The starting design is an antibody Fv set against an HTH CENPB-type domain-containing protein from Dothideomycetes, possibly just one domain of it. Every structure and outcome here comes from computation, not experiment.

Target: MSPLELALDELKSLEPGEKFNFTATANKYGCDRSTLSKRFRGVQRSREEKHENQRHLNNQQEKSLLQYIDDLCKRGLPPTHHMLQNFAKEICRHPVGKHWPGRFLKRHNYSIFSK

Starting design: VH: EVQLQQSGAELVKPGASVKLSCTASGFSIFDYSMHWVKQRPEQGLEWIGRIYLFEDDLKYDPKFQGKATITADTSSNTAYLQLSSLTSEDTAVYYCARGKRLAYWGQGTTLTVSS VL: DIVLTQSQKFMSTSVGDRVSVTCKASQNVYFRLAWYQQKPGQSPKALIYSAFTRHSGVPDRFTGSGSGTDFTLTISNVQSEDLAEYFCQQRNSSIYTFGGGTKLEIK

Predicted complex (target, then binder):
């Protein structure tokens, strides 16, 4: 593996909330700091995009959630996207991204008014 | 807030199969590699394998190929270890751990294989 | 397979001493070597990653050194709570391996 790939691998293996230093890491492996920084920020964006696009719920769970949303809408209580994130979180037991509700609704061709 | 809660102790007969679970809280198992480690009495730690859904990566130590099956379910945020054709050599404590650095560990599940 | 050898299975020391645990890899693992502590009856605890970097909350008296094939975990000013087994582990290969462990006893 190249010095840059070794440095990038170290940064990719950090746990959330752990401190890191691009300069120190680049010096440790003998690679360019600005290149490392750009590559790692690219990894962070790609990871965030991939997580946001993941379904998180199986087909039955999505069908059940959609029925619940439809019932709320018929009662005049349309859930916000933030509420949809929370509903999904309770079903799959981990957070979902802020764009997941939009993808979920689009996936099922469902329209709500949230605001 | 990161927690790995493993399933309870198991007492099983030789020849059976068992499925151990590791439920994560505070993060998505999609984003982090999830590892299984075996520890027999008076033995060291043995890495069994990992599943890393973000990279679509599933890997086993050859010693456990055919013995162990690692799966994960993002909707329940749970990783699983299935052990087949159990023998007394499978009697051990089994740990799940999160991340490339194995920074967070579950409490362990004791498996006893006895006639 | 990358074999990690911890040549000393048992070590005995006294509070306040300095002790070194060694780990030898069968092939180059660069800096991808970690150290774990396991106290009796507990899960393993991560101490050191990337050969010399401490995990959060790990006291400064734990230091890692080495690269390539020869690695050392040094515990300075040993405390009674350092009674544990210590394992090295490599992540250079897609297949992780652990050293056999070194049990540290405190007089």
């Amino acid at each position: 593996m190249s010095p840059l790939e070794l440095a990038l691998d170290e940064l990719k293996s950090l746990e959330p909330g752990e401190k890191f230093n691009f300069t120190a890491t680049a010096n440790k492996y003998g690679c360019d700091r600005s290149t490392l920084s750009k590559r790692f920020r690219g990894v962070q964006r790609s990871r965030e995009e991939k997580h946001e696009n993941q379904r998180h719920l199986n087909n039955q769970q999505e069908k059940s959630l959609l029925q619940y949303i439809d019932d709320l809408c018929k009662r005049g209580l349309p859930p916000t996207h933030h509420m949809l994130q929370n509903f999904a979180k309770e079903i799959c037991r981990h957070p979902v991204g802020k764009h997941w509700p939009g993808r979920f609704l689009k996936r099922h061709n469902y329209s709500i008014f949230s605001k | 807030e990161v927690q790995l809660q493993q399933s309870g102790a198991e007492l099983v007969k030789p020849g059976a199969s068992v499925k151990l679970s590791c439920t994560a809280s505070g993060f998505s198992i999609f984003d982090y590699s999830m590892h299984w480690v075996k520890q027999r009495p008076e033995q060291g730690l043995e890495w069994i394998g990992r599943i890393y859904l973000f990279e679509d990566d599933l890997k086993y130590d050859p010693k456990f190929q055919g013995k162990a099956t690692i799966t994960a379910d993002t909707s329940s945020n749970t990783a699983y270890l299935q052990l087949s054709s159990l023998t007394s050599e499978d009697t051990a404590v089994y740990y799940c751990a999160r991340g490339k650095r194995l920074a967070y560990w579950g409490q362990g599940t004791t498996l006893t294989v006895s006639s | 397979d990358i074999v990690l050898t911890q040549s000393q299975k048992f070590m005995s020391t006294s509070v306040g001493d300095r002790v070194s645990v060694t780990c030898k890899a069968s092939q180059n693992v660069y800096f991808r070597l970690a150290w774990y502590q396991q106290k009796p009856g507990q899960s393993p605890k991560a101490l050191i990653y990337s050969a010399f970097t401490r995990h959060s909350g790990v006291p400064d008296r734990f230091t890692g050194s080495g690269s390539g094939t020869d690695f050392t975990l040094t515990i300075s000013n040993v405390q009674s709570e350092d009674l544990a087994e210590y394992f090295c582990q490599q992540r250079n290969s897609s297949i992780y391996t652990f050293g056999g462990g070194t049990k540290l006893e405190i007089k």

Numbering runs sequentially along each chain. Binder residues are marked VH or VL, and unmarked residues belong to the target.

CDR-H3 and the light chain face an acidic helix and loop carrying Asp9, Glu10, Ser13, Glu15 and Glu18. CDR-H1 and CDR-H2 reach Pro16, His94, Gln54 and a basic helix carrying Arg47 and Lys50, while VL also rests on Lys28 and Tyr29. Each step alters the best design so far and is compared with it.

## Step 1: CDR-H1, H3 and L1

VH Asp31Leu, Tyr32Arg and Arg101Met, with VL Phe31His, rank worse. VH Arg101 hydrogen-bonds to Ser13 and pairs with Glu18, roles that uncharged methionine is ill suited to fill. The aromatics resting on Pro16 and on Lys28 and Tyr29 are replaced too. The variant has no reliable pose, so any cause is an inference.

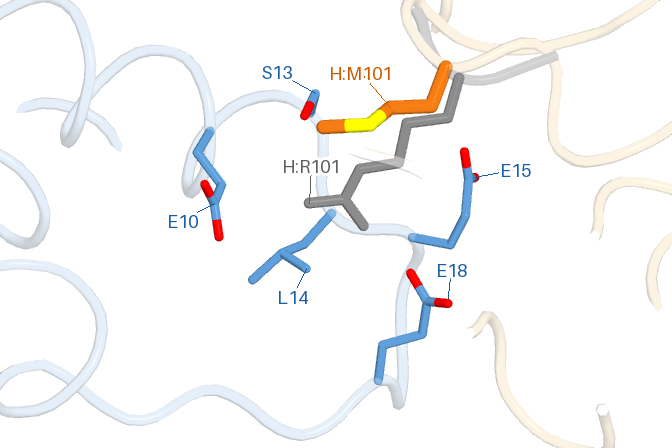
VH Arg101Met overlaid on the earlier pose near Ser13, Leu14 and Glu18, with the old side chain gray, the new one orange and target residues blue. In every panel, a dashed line is a polar contact in that particular model; the discussion ignores those that don't recur across predictions.

## Step 2: Acids in CDR-H1

The design ranks worse with VH Phe30Asp and Tyr32Glu plus VL Phe31Trp and Ser56Tyr. The two VH rings lie against Lys50, Gln54 and Pro16. Acids offer less packing surface, and one may be repelled by Glu15, although the new placement is too uncertain to tell.

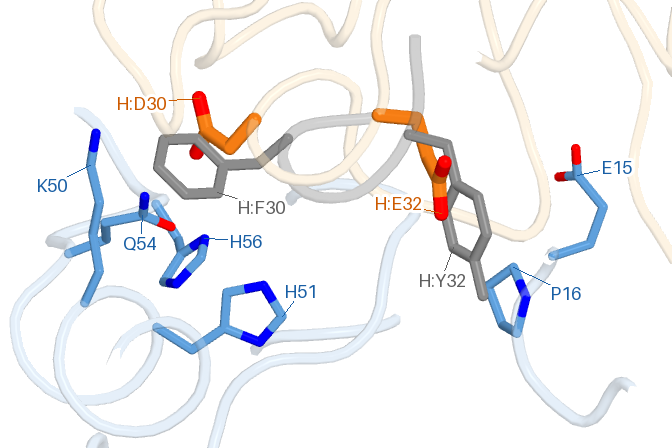
VH Tyr32Glu and Phe30Asp with Glu15, Pro16, Lys50 and Gln54.

## Step 3: CDR-H1 and H3

Combining VH Asp31Phe, Gly99Ser and Arg101Leu ranks worse. VH Asp31 and Gly99 only graze the target, so the most visible sacrifice is again the arginine's bonding to Ser13 and Glu18. No dependable pose confirms this.

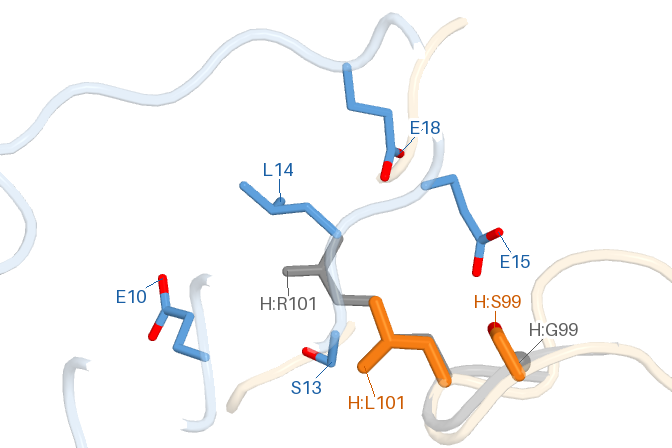
VH Arg101Leu and Gly99Ser overlaid on the earlier pose near Ser13, Glu15 and Glu18.

## Step 4: Facing Asp9 and Glu10

VH Lys100Glu with VL Ser50Ala and Arg91Asn ranks worse. VH Lys100 and VL Arg91 both form salt bridges with Asp9, and VL Ser50 hydrogen-bonds to Glu10. Removing these partners while adding an acid plausibly explains why the Fv finds no convincing position.

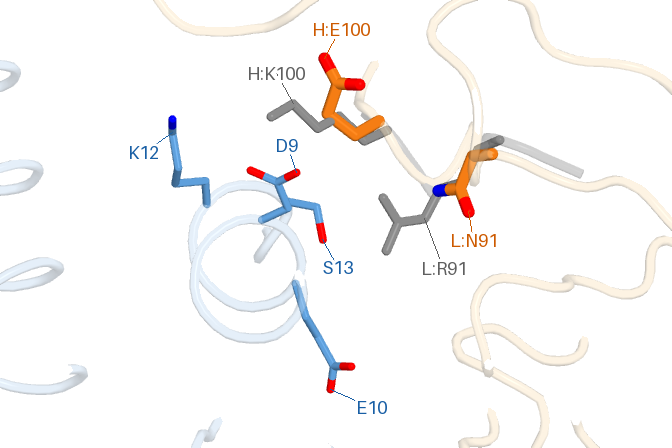
VH Lys100Glu and VL Arg91Asn with Asp9, Glu10, Lys12 and Ser13.

## Step 5: Two tyrosines and a leucine

VH Phe54Tyr and Ala103Leu with VL Phe31Tyr rank about the same. The pose shifts: VH Tyr54 keeps Arg47 but trades Lys50 for Pro16, His51 and a backbone bond to Gln54. VL Tyr31 moves from Lys28 and Tyr29 to Leu6, and VH position 103 leaves Glu15. Gains and losses appear to cancel.

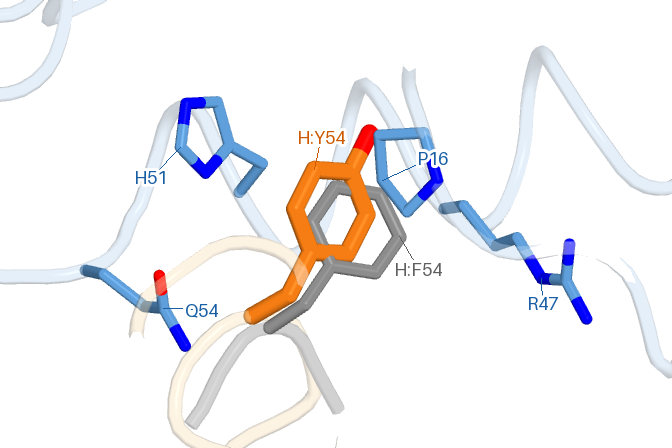
VH Phe54Tyr with Pro16, Arg47, His51 and Gln54, the old binder overlaid on the new pose.

## Step 6: Nonpolar side chains

With VH Phe30Leu, Tyr32Phe and Lys100Leu plus VL Phe31Leu, the ranking hardly moves. VH Leu100 still touches Ser13, giving up the Asp9 salt bridge but also escaping the like charge of Lys12. VH Phe32 covers Glu15 as well as Pro16, while VH Leu30 keeps only Gln54 and VL Leu31 only Tyr29. The starting design remains the best design so far.

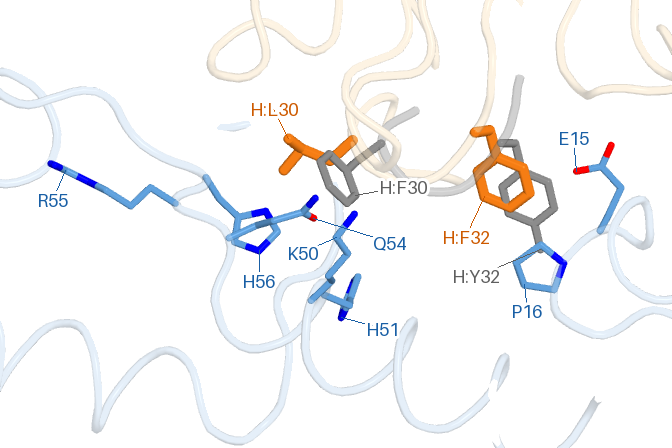
VH Phe30Leu and Tyr32Phe with Glu15, Pro16, Lys50 and Gln54.

## Step 7: Glycines and aromatics

VH Phe27Tyr, Phe30Gly and Tyr32Gly, joined by VL Arg32Trp, rank worse. Glycine leaves no side chain to pack on Lys50, Gln54 or Pro16 and may loosen CDR-H1. Tryptophan puts a bulky ring where arginine meets Met1 and Asp9. The pose is unresolved, and either effect could contribute.

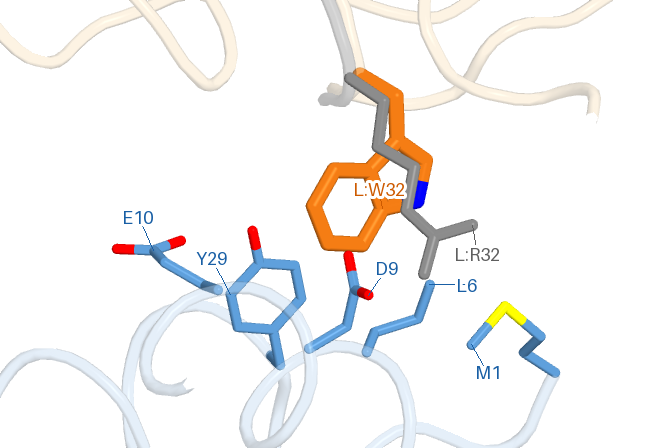
VL Arg32Trp overlaid on the earlier pose near Met1, Leu6 and Asp9.

## Step 8: CDR-H1, H2 and L2

VH Tyr32Thr and Phe54Tyr with VL Ser56Lys leave the ranking essentially level. In a shifted pose, VH Thr32 exchanges Pro16 packing for a hydrogen bond to Glu15, so a ring is not obligatory there. VH Tyr54 lies on Arg47 and His51 and bonds to the Arg47 backbone. VL position 56 stays clear of the target.

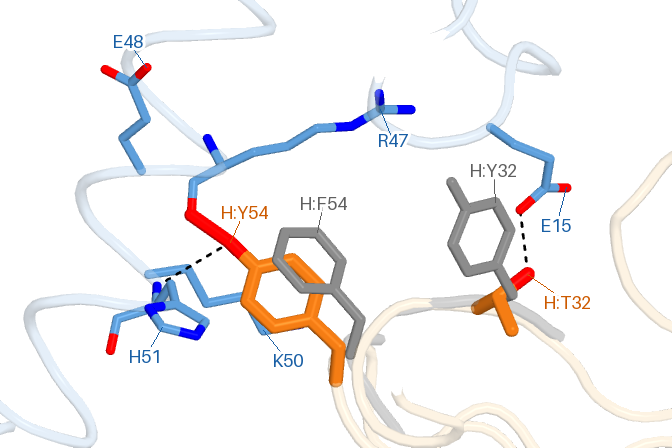
VH Phe54Tyr and Tyr32Thr with Glu15, Arg47 and His51, the old binder overlaid on the new pose.

## Step 9: CDR-H1, H3 and L1

VH Tyr32Phe and Ala103Lys with VL Phe31Leu rank better and are carried forward. VH Phe32 preserves the packing on Pro16, and VL Leu31 that on Lys28 and Tyr29. VH Lys103 lies along Glu15, as alanine did, and adds a salt bridge to Glu18. Positive charge suits this acidic loop, though the lysine is not tested alone.

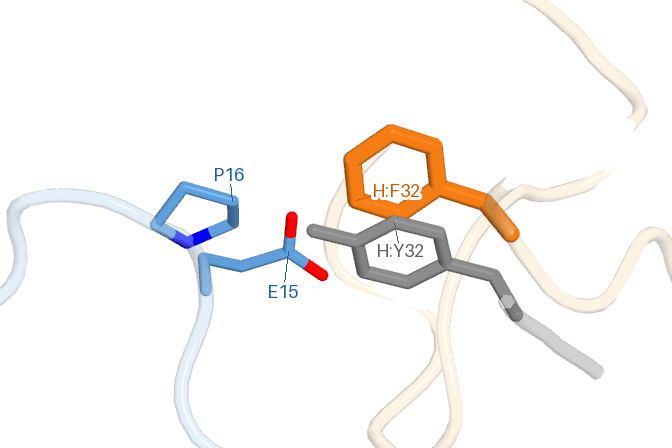
VH Tyr32Phe with Glu15 and Pro16.

## Step 10: Around Glu15 and Pro16

VH Asp31Pro, Phe32Leu and Tyr104Phe rank far worse. In the best design so far, VH Asp31 hydrogen-bonds to His51 and, through the backbone, to Arg47. Proline lacks the carboxylate and constrains the loop, while the other changes alter the surfaces meeting Pro16 and Glu15. No trustworthy pose separates these effects.

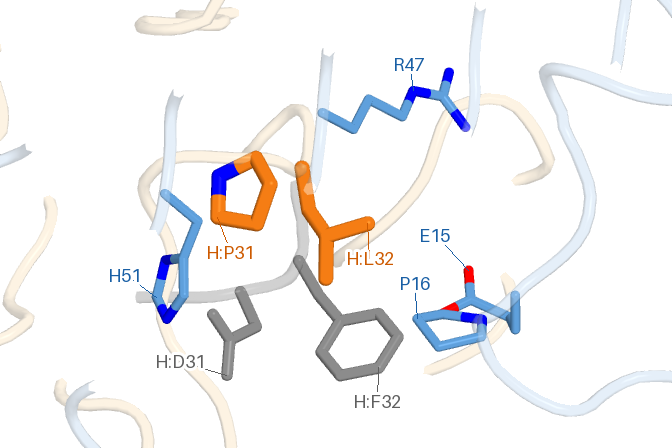
VH Phe32Leu and Asp31Pro with Glu15, Pro16, Arg47 and His51.

## Step 11: CDR-H2, H3 and L2

The variant with VH Phe54Asp and Arg101Trp plus VL Ser50Lys ranks far worse, and its placement is uncertain. VH Phe54 now packs across Arg47, Lys50, His51 and Gln54, a surface that aspartate probably cannot cover despite its complementary charge. The arginine pairing with Glu18 and the serine bonding to Glu10 also go.

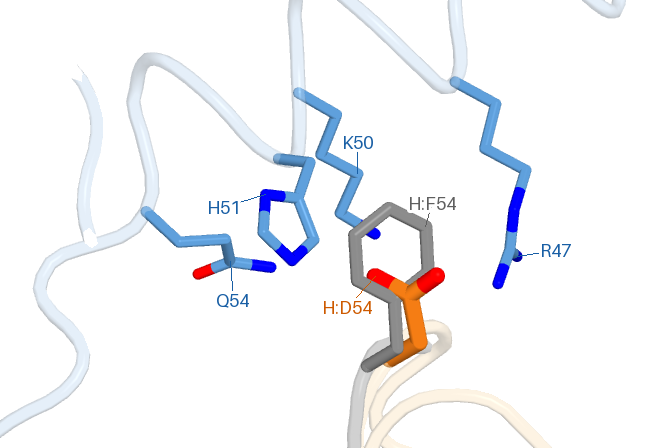
VH Phe54Asp overlaid on the earlier pose near Arg47, Lys50, His51 and Gln54.

## Step 12: CDR-H2, H3 and L1

VH Phe54Tyr and Lys103Ala with VL Tyr30Ser rank much the same and are not kept. Tyrosine again accompanies a shifted pose, this time resting on Pro16 and His51. VH Ala103 loses Glu15 and Glu18, and VL Ser30 only brushes Met1 and Leu6, which the tyrosine engaged. VH Phe32 picks up both glutamates, perhaps compensating, so the lysine is dispensable in this arrangement.

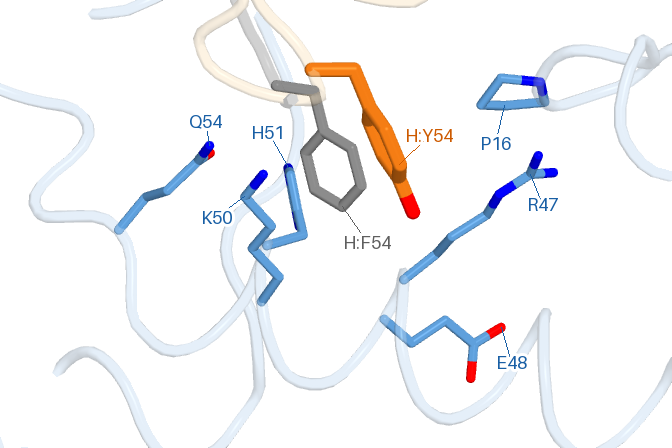
VH Phe54Tyr with Pro16, Arg47, Lys50 and His51.

## Step 13: Acids in CDR-H2

VH Tyr52Glu, Phe54Glu and Arg101Lys, together with VL Tyr30Arg, rank far worse. Glutamates might seem a match for Arg47 and Lys50, but they replace a tyrosine bonded to Arg47 and a broadly packed ring. Lysine keeps the charge facing Glu18 but lacks arginine's flat, bond-rich tip. The model cannot settle on a pose.

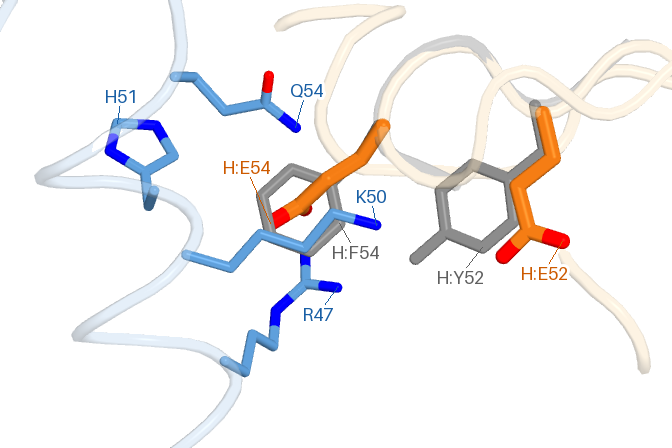
VH Phe54Glu and Tyr52Glu overlaid on the earlier pose near Arg47, Lys50 and His51.

## Step 14: Three charged positions

A far worse ranking follows VH Asp31Asn and Arg101Ile with VL Arg32Met. The changes neutralize side chains facing His51, Glu18 and Asp9, respectively. No credible pose emerges, as in every variant that replaces VH Arg101, though other changes always accompany that loss.

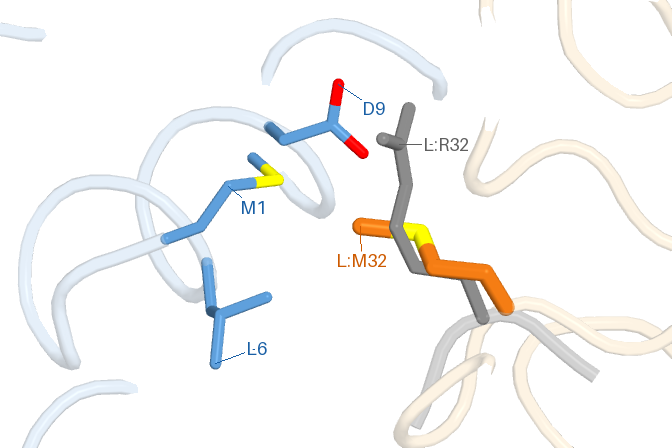
VL Arg32Met with Met1, Leu6 and Asp9.

## Step 15: Three arginines and a ring

VH Phe32Lys and Arg98Lys with VL Arg32Val and Arg91Leu rank far worse. Both VL arginines pair with Asp9, and VL Arg91 also bonds to Ser13, so losing them together may leave that acid poorly matched. The ring on Pro16 and the arginine on Glu15 change too, and the docking becomes unreliable.

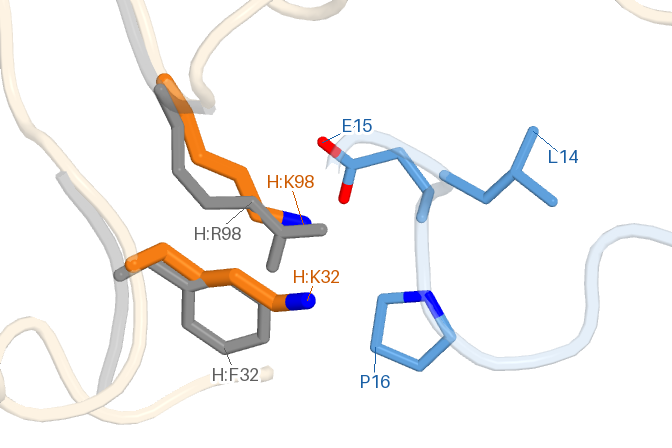
VH Phe32Lys and Arg98Lys with Leu14, Glu15 and Pro16.

## Step 16: Ring for ring

VH Phe30Tyr with VL Tyr30His and His55Tyr ranks better, becoming the best design so far. VH Tyr30 keeps the packing on Gln54 and His94 and adds a hydrogen bond to Gln54, a plausible source of the gain. VL His30 retains Leu6 but loses the bond to the Met1 backbone, and VL position 55 still only skims Glu18.

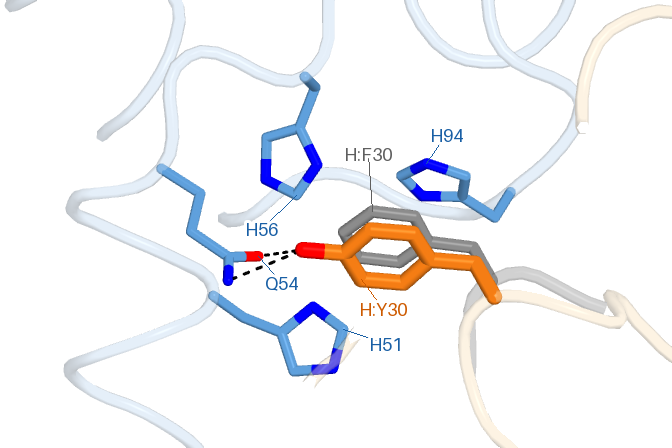
VH Phe30Tyr with His51, Gln54 and His94.

## Step 17: The light-chain loops and CDR-H1

VH Ser33Pro with VL Arg32Leu, Thr53Asp and Asn92Phe ranks better, and all are kept. VL Asp53 turns a faint contact with Lys28 into a salt bridge, despite lying near Glu10. VL Phe92 packs on Met1, which asparagine did not reach. These gains may outweigh the Asp9 salt bridge given up by VL Leu32, especially as VL Arg91 still pairs with that acid. VH Pro33 makes no steady contact, so its role is unexplained.

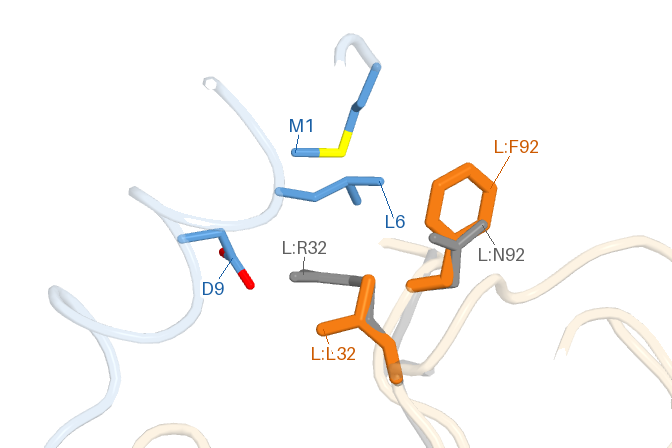
VL Arg32Leu and Asn92Phe with Met1, Leu6 and Asp9.

## What this target favors

The best design overall combines steps 9, 16 and 17. It ranks far better than the start, with moderate confidence in its predicted interface.

Final design: VH: EVQLQQSGAELVKPGASVKLSCTASGFSIYDFPMHWVKQRPEQGLEWIGRIYLFEDDLKYDPKFQGKATITADTSSNTAYLQLSSLTSEDTAVYYCARGKRLKYWGQGTTLTVSS VL: DIVLTQSQKFMSTSVGDRVSVTCKASQNVHLLLAWYQQKPGQSPKALIYSAFDRYSGVPDRFTGSGSGTDFTLTISNVQSEDLAEYFCQQRFSSIYTFGGGTKLEIK

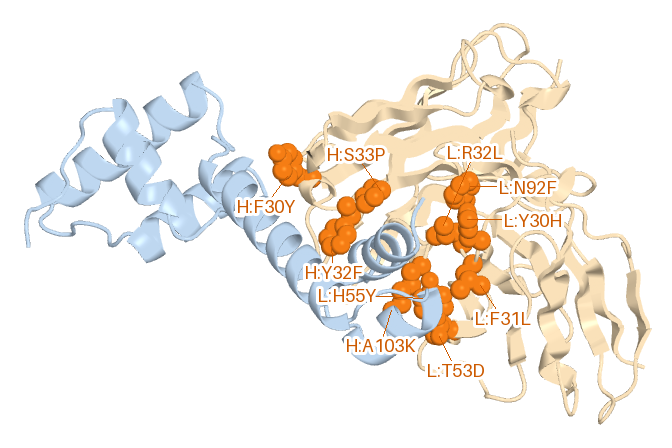
The final complex, with the target pale blue, the binder pale orange and side chains that differ from the start as orange spheres.

The predictions favor positive charge along the acidic helix and loop: VL Arg91 at Asp9, VH Arg98 at Glu15, and VH Arg101 at Ser13 and Glu18, supported by VH Lys103. The small hydroxyl of VL Ser50 serves Glu10. Not every charge is needed, since VH Lys100 and VL Arg32 can each be replaced in some combinations.

On the basic helix they favor rings, with VH Phe54 spanning Arg47 to Gln54 and VH Tyr52 bonding to Arg47, alongside the acids VH Asp31 and Glu55. VH Tyr30 suits Gln54 and His94, and VH Phe32 suits Pro16. The light chain does well with VL His30 on Leu6, VL Phe92 on Met1, and VL Leu31 and Phe52 against Lys28, whose charge VL Asp53 meets.

The modelled outcomes argue against replacing VH Arg101 or Asp31, stripping several partners from Asp9 at once, or exchanging the CDR-H1 and CDR-H2 rings for charged residues or glycine. Because the changes come in groups, these preferences remain inferences from the combinations tried.